A loop proline stands out at this site on a cupin type-2 domain-containing protein from Agromyces, where it is joined by helical leucines and charged strand residues. The binder is a nanobody, and both chains are numbered sequentially rather than by an antibody scheme. Every structure and binding outcome here is computed, not measured.

Target sequence: MADATHTVIATDLAALLDALPIEPGAVRSTRIHKGPGASVVRLSMDAGTVMKEHLAQAPLLVSVLDGRVALEVGGERIDLRSGGVIHIGARVPHAVEAINPSHLLLTVGERTPTAPDAAR

Starting nanobody: EVQLVESGGGVVQPGGSLRLSCVASRIILSESNIAWYRQTPGNQRDWLATITPDGRTRYADSVKGRFTVSRDNAKNTVYLQMNSLRPEDTALYYCRDIKHFYWGQGTLVTVSS

The predicted pose of the binder on its target:
């Protein structure tokens, strides 16, 4: 099939949240879009759960759809609530703790070559 | 279409107790993960406690030891027992199935001397 010019990932907040309900004591994730330029991952976290420190090879936006999380990055602890958004650079270590039962949307960018001209 | 209704709020003095109720008409609460939250003016809601279908409970540190969540299956009702109330517990209180994000109107608790 030919590639579409656009893809609807979700039509509203209810659809995003209902697709990955919070399970007690659990961290759950699923990729809801993988395309050129960006991937989109849904994350649901029960209160008190932690995604231990890790990093991505591409920059990402962490958006809080509903809830409250503490983000550990760059030696800081950052409190994000519903509607909060943070940009994290490629290969920057970070960890996430859910303070409330929380739903997150992760938009993962494309790796940007550091020297695309060097190999010409 | 699913509605959870909070009740039992009121005015109490510091050190007092209240029991809040969460009732539903179209879901079976004993099969749901029900959480309690509270909201002060100008702030978003904070999670307090959850009860699971198998009766396990979890609490936020701010209320652990003072608040207890329980369920009466015959009445399709979840309770929040609040003891040793403090002025900072003054808030609108809500219950919610954690799989849904819609909010009821809440029930007001005022703790004042």
């Amino acid at each position: 099939m030919a590639d579409a010019t656009h893809t609807v990932i979700a039509t509203d907040l209810a659809a995003l949240l209902d697709a990955l309900p919070i399970e007690p004591g659990a961290v759950r994730s699923t990729r809801i879009h993988k395309g050129p330029g960006a991937s989109v991952v849904r994350l649901s976290m029960d209160a008190g759960t932690v995604m231990k420190e890790h990093l991505a090879q591409a920059p990402l936006l962490v958006s809080v759809l509903d809830g409250r999380v503490a983000l550990e990055v760059g030696g800081e602890r950052i409190d994000l609530r519903s509607g909060g958004v943070i940009h994290i650079g490629a290969r920057v270590p970070h960890a996430v703790e859910a303070i409330n039962p929380s739903h997150l949307l992760l938009t993962v960018g494309e790796r940007t070559p550091t020297a695309p001209d060097a190999a010409r | 279409e699913v509605q959870l209704v909070e009740s039992g709020g009121g005015v109490v003095q510091p050190g007092g107790s209240l029991r809040l109720s969460c009732v539903a008409s179209r879901i079976i609460l004993s099969e749901s993960n029900i959480a309690w939250y509270r909201q002060t003016p100008g702030n978003q809601r904070d999670w307090l406690a959850t009860i699971t279908p198998d009766g396990r409970t979890r609490y936020a540190d701010s209320v652990k030891g003072r608040f207890t969540v329980s369920r009466d299956n015959a009445k399709n009702t979840v309770y929040l027992q609040m003891n040793s109330l403090r002025p900072e517990d003054t808030a609108l209180y809500y219950c919610r199935d954690i799989k849904h994000f819609y909010w009821g109107q809440g029930t007001l608790v005022t703790v004042s001397s």

The proline is target P24, and the binder's N33 (CDR1) and T52 (CDR2) rest against it. In CDR3, F101 covers a target helix, I98 meets target I22, and R96 and K99 form salt bridges to target D66 and E23, respectively. R58 in CDR2 pairs with target D46. Framework residues 44 to 47 also take part, and the binder's own D46 pairs with target R68 and R81. Each step modifies the parent sequence, meaning the best design so far.

## Step 1: F101W and Y102I

All told, the F101W/Y102I variant is predicted to bind far more weakly than the parent sequence. In CDR3, F101 lies against target L13, A14 and L17, while Y102 has no consistent partner. The variant cannot be placed reliably. Tryptophan may be too bulky for this helix, but either substitution could be responsible.

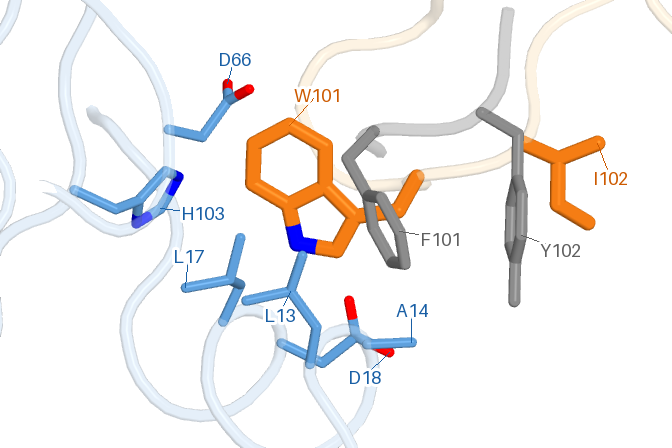
F101W and Y102I near target L13, A14 and L17, with old side chains gray, new ones orange and target residues blue. Only one of the repeated predictions is pictured each time, with dashes for its possible hydrogen bonds; the description keeps to bonds found in a majority of the models.

## Step 2: R58N and Y102L

Predicted affinity after R58N and Y102L stands far below that of the parent sequence. R58 forms a salt bridge with target D46 and a hydrogen bond to the backbone of target A47. Asparagine is shorter and neutral, but with no dependable model of the complex, its effect cannot be separated from that of Y102L.

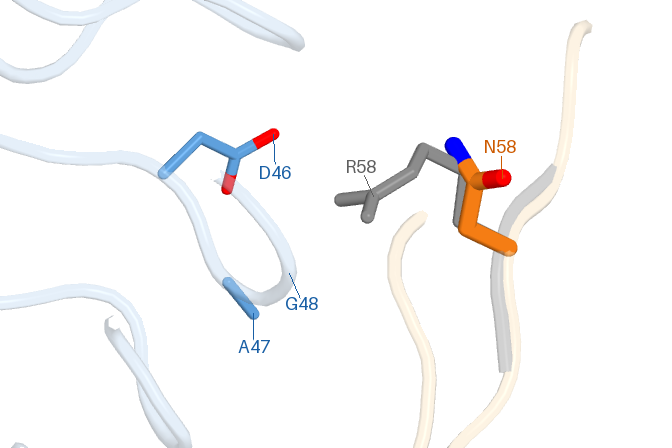
R58N near target D46, A47 and G48, with the variant laid onto the parent's pose.

## Step 3: L29F and F101I

For the L29F/F101I variant, computed affinity rises, and both substitutions enter the parent sequence. I101 touches target L13, A14 and L17 just as phenylalanine does, so this hydrophobic patch appears not to need an aromatic ring. Position 29 in CDR1 makes no lasting contact before or after. The unchanged contacts do not explain the gain.

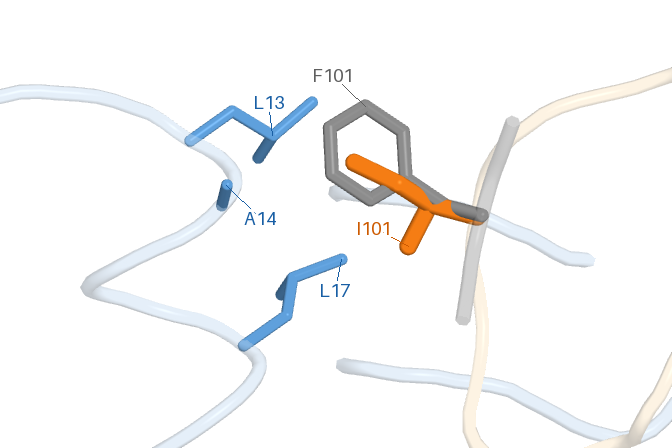
F101I beside target L13, A14 and L17.

## Step 4: R58S and H100R

The R58S/H100R variant is predicted to bind more strongly and becomes the parent sequence. S58 gives up the arginine's bonds to target D46 and A47, CDR3 position 100 has no regular partner as either residue, and I101 loses touch with target L13. These losses cannot account for the improvement, though they suggest the R58 salt bridge is dispensable.

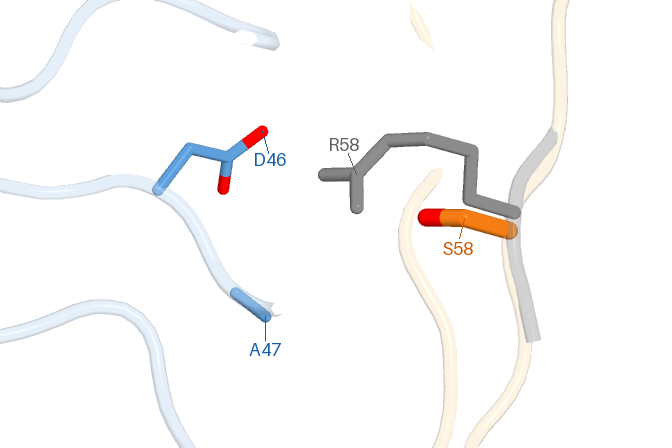
R58S beside target D46 and A47.

## Step 5: N33E and T52A

Modelled affinity after N33E and T52A stands far below that of the parent sequence. Both original residues lean on target P24, and the variant finds no convincing binding position. A charge beside the nonpolar proline ring may be costly, as may the smaller surface of alanine.

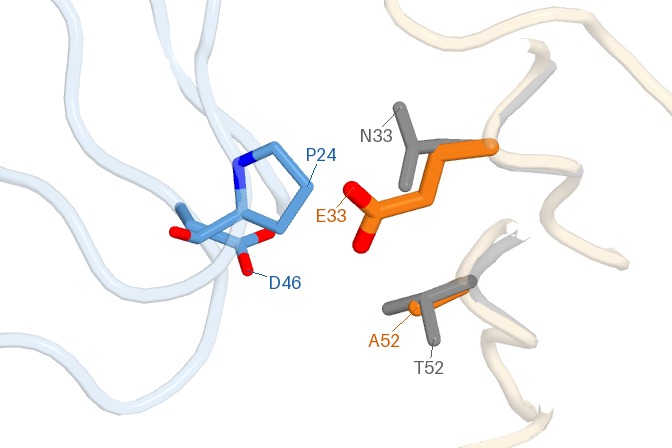
N33E and T52A near target P24 and D46, with the variant laid onto the parent's pose.

## Step 6: K99F and Y102D

For the K99F/Y102D variant, expected affinity falls steeply. K99 lies along target P21 and pairs with target E23, while Y102 only grazes target A14. Phenylalanine cannot keep the salt bridge, and aspartate brings negative charge toward an already acidic site. Either could explain why the variant has no reliable placement.

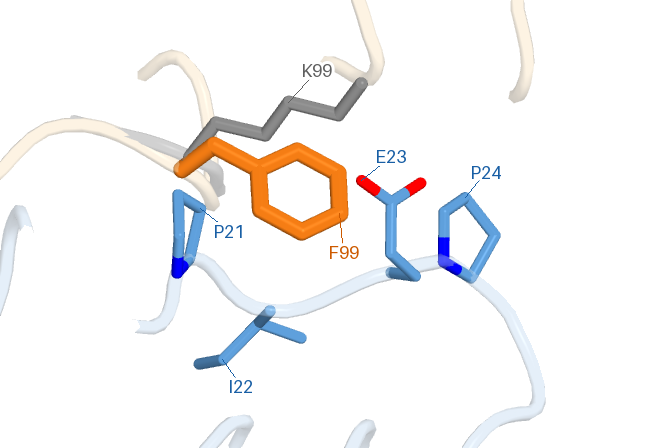
K99F near target P21, I22, E23 and P24, with the variant laid onto the parent's pose.

## Step 7: I98D

All told, the I98D variant is predicted to bind far more weakly. In the current parent sequence, I98 sits against target P24, whereas D98 only brushes target I22 and H103. The binder shifts: its R56 reaches target P24 and its I101 reaches target L13 and D66, but N33 leaves the proline and framework Q44 and R45 lose hydrogen bonds to target S82 and N100. A short, charged side chain probably suits this partly hydrophobic spot poorly, especially with target D46 nearby.

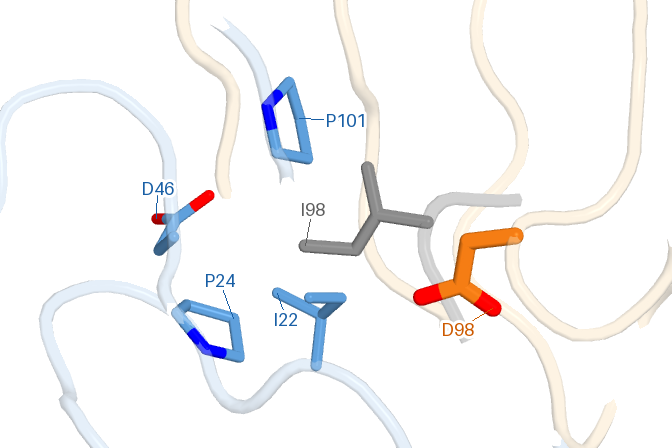
I98D among target I22, P24, D46 and P101.

## Step 8: T52K and I98W

Computed affinity after T52K and I98W stands far below that of the parent sequence. Both substitutions replace residues touching target P24 with larger ones, and no trustworthy complex emerges. Crowding or the lysine's charge may be at fault, so this step does not judge tryptophan alone.

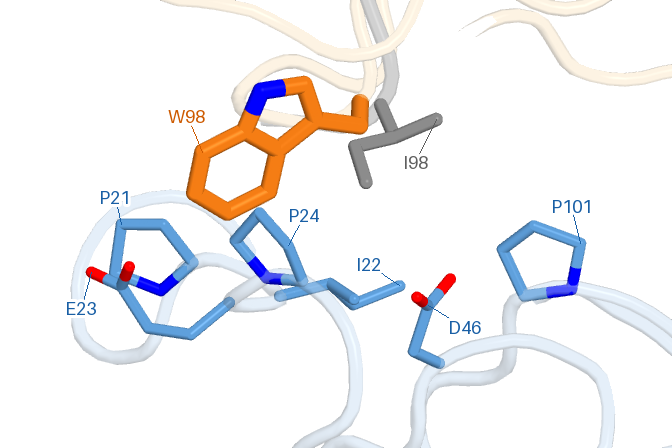
I98W near target I22, P24, D46 and P101.

## Step 9: N33I and R96N

For the N33I/R96N variant, predicted affinity falls sharply. N33I alters a contact with target P24, and R96N removes the charge that pairs with target D66. The variant's binding position is uncertain. Loss of the salt bridge is a plausible cause, but the change at 33 could matter as much.

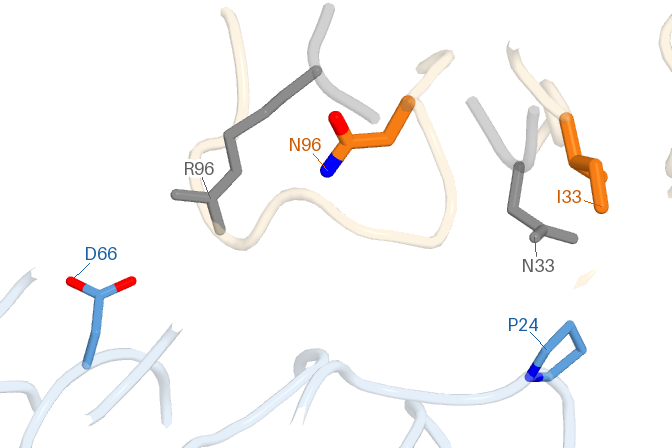
N33I and R96N with target P24 and D66.

## Step 10: I98P and Y102H

The I98P/Y102H variant is modelled to bind far more weakly than the parent sequence. It docks differently: position 98 trades its contact with target P24 for glancing ones with target L13, L17 and D66, and position 102 loses its faint touch on target A14. Proline restricts the backbone and may reshape CDR3, although its effect is not isolated.

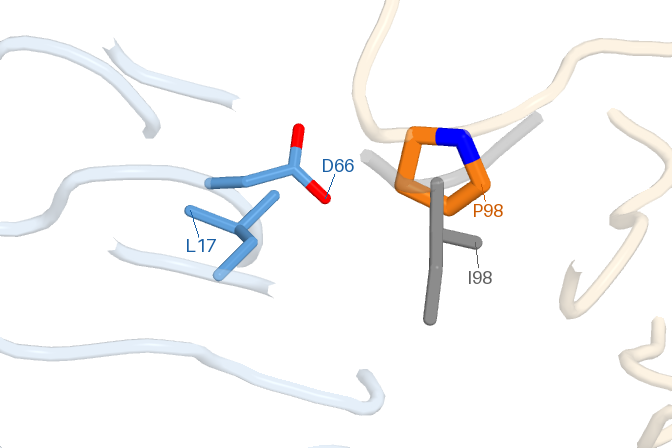
I98P near target L17 and D66, with the old binder laid onto the new pose.

## Step 11: N33L and I98R

Expected affinity after N33L and I98R stands far below that of the parent sequence. Two neighbors of target P24 change at once, one losing its polar amide and the other gaining length and charge. The variant has no well-defined placement, so contacts cannot show which matters more.

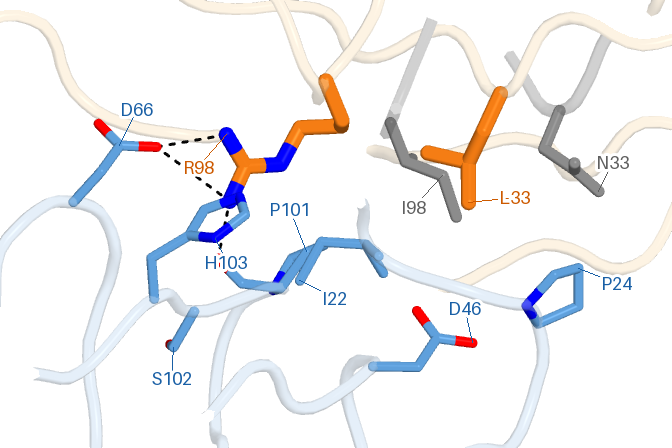
I98R and N33L near target I22, P24, D46 and D66.

## Step 12: I101T

For the I101T variant, modelled affinity falls a long way. I101 touches target A14 and L17, while threonine keeps only L17. Both side chains are beta-branched, but threonine is smaller and carries a hydroxyl, which suggests that the helix needs fuller hydrophobic cover.

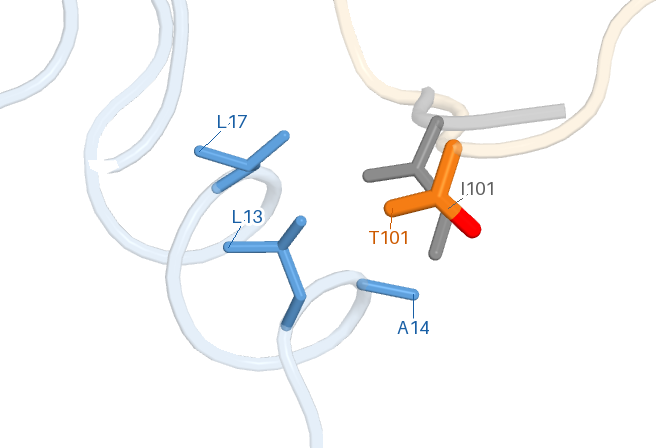
I101T beside target L13, A14 and L17, with the old binder laid onto the new pose.

## Step 13: T52N

All told, the T52N variant is expected to bind far more weakly. T52 rests on target P24, and this substitution alone leaves the binder without a credible position. Threonine's methyl group and compact shape may fit the proline ring in a way that asparagine's amide cannot.

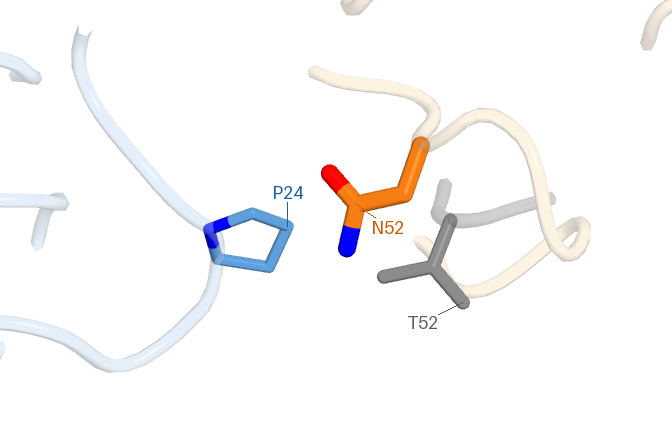
T52N beside target P24.

## Step 14: N33L

Predicted affinity after N33L alone stands far below that of the parent sequence. Leucine fails to hold the asparagine's contact with target P24, and binder K99 comes away from target P21. Glutamate and isoleucine also appear here only in losing variants, so the position may need a small, neutral, polar residue.

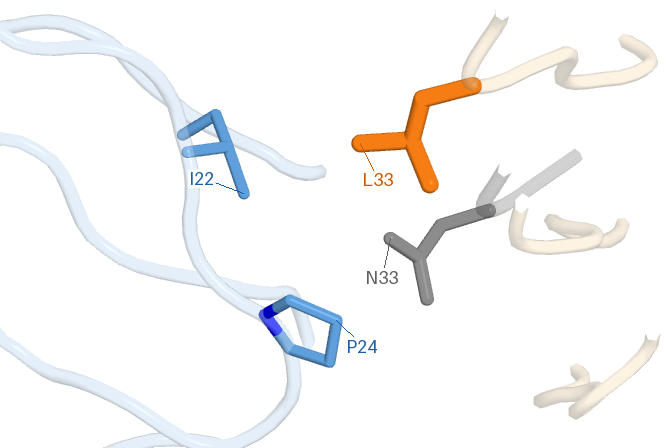
N33L near target I22 and P24.

## Step 15: I98Y

For the I98Y variant, computed affinity rises, and the substitution joins the parent sequence. Where isoleucine touches target P24, tyrosine lies against target I22, D46 and P101 and hydrogen bonds to that aspartate. Binder R45 gains a backbone hydrogen bond to target R81, while K99 loses its salt bridge to target E23. Tyrosine seems to suit this mixed surface by offering a ring to the nonpolar residues and a hydroxyl to the carboxylate, a combination that aspartate, tryptophan, proline and arginine lack.

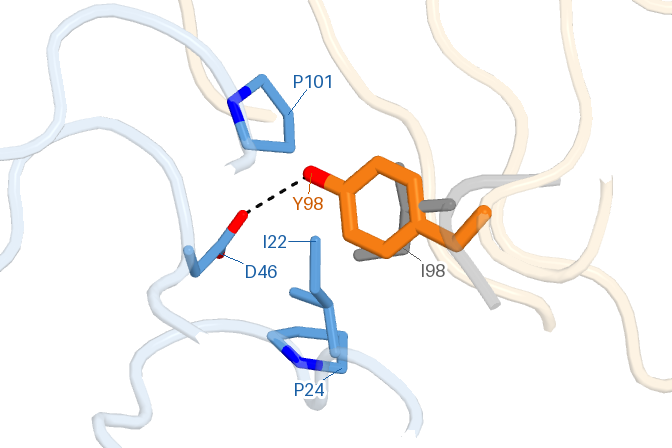
I98Y among target I22, P24, D46 and P101.

## Step 16: Y98N

The Y98N variant is predicted to bind far more weakly, so tyrosine stays. The contacts with target I22, D46 and P101 give way to an uncertain complex. Asparagine can donate a hydrogen bond, but probably lacks the reach and nonpolar surface to span these residues.

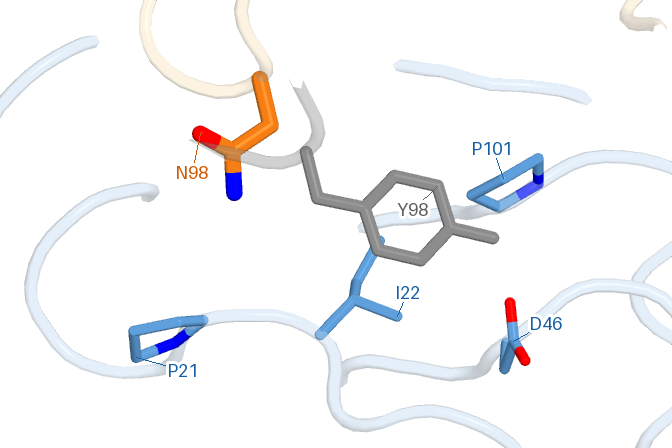
Y98N near target P21, I22, D46 and P101.

## The resulting design

The best design carries L29F, R58S, I98Y, H100R and F101I. Its predicted binding is far stronger than that of the starting nanobody, and its interface is modelled with confidence.

Final nanobody: EVQLVESGGGVVQPGGSLRLSCVASRIIFSESNIAWYRQTPGNQRDWLATITPDGRTSYADSVKGRFTVSRDNAKNTVYLQMNSLRPEDTALYYCRDYKRIYWGQGTLVTVSS

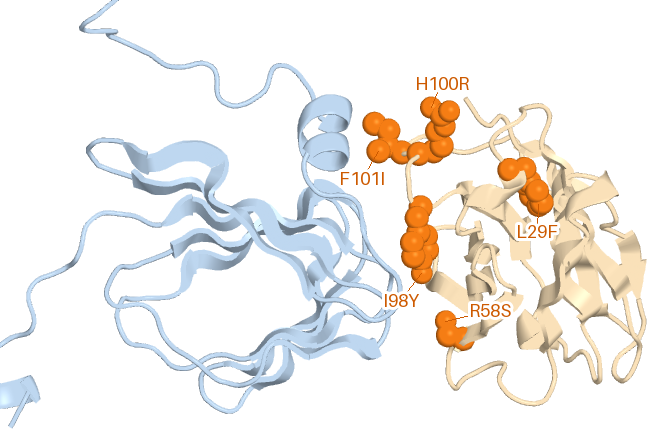
The whole final complex, with the target pale blue, the binder pale orange and the side chains that differ from the start as orange spheres.

## What the target wants

The predictions favor tyrosine at binder position 98, spanning target I22 and P101 and bonding to target D46, and a hydrophobic residue such as isoleucine at 101, covering target L13, A14 and L17. Around target P24 they favor the binder's compact N33 and T52, where even replacements of similar size are costly.

The favored interface also keeps salt bridges from binder R96 to target D66 and from binder D46 to target R68 and R81. Framework W47 lies on target A47, N100 and P101, binder Q44 meets target R81, and the backbones of binder R45 and W47 supply hydrogen bonds. None of these residues is substituted alone, so their value is inferred from contacts. Binder F29, S58 and R100 make no steady contacts, and their individual contributions are unknown.

The predictions argue against short polar or acidic residues at binder position 98, threonine at 101, leucine at 33 and asparagine at 52. Every variant that replaces binder Y102 also fares much worse, though always alongside another substitution, so keeping that tyrosine is the cautious choice.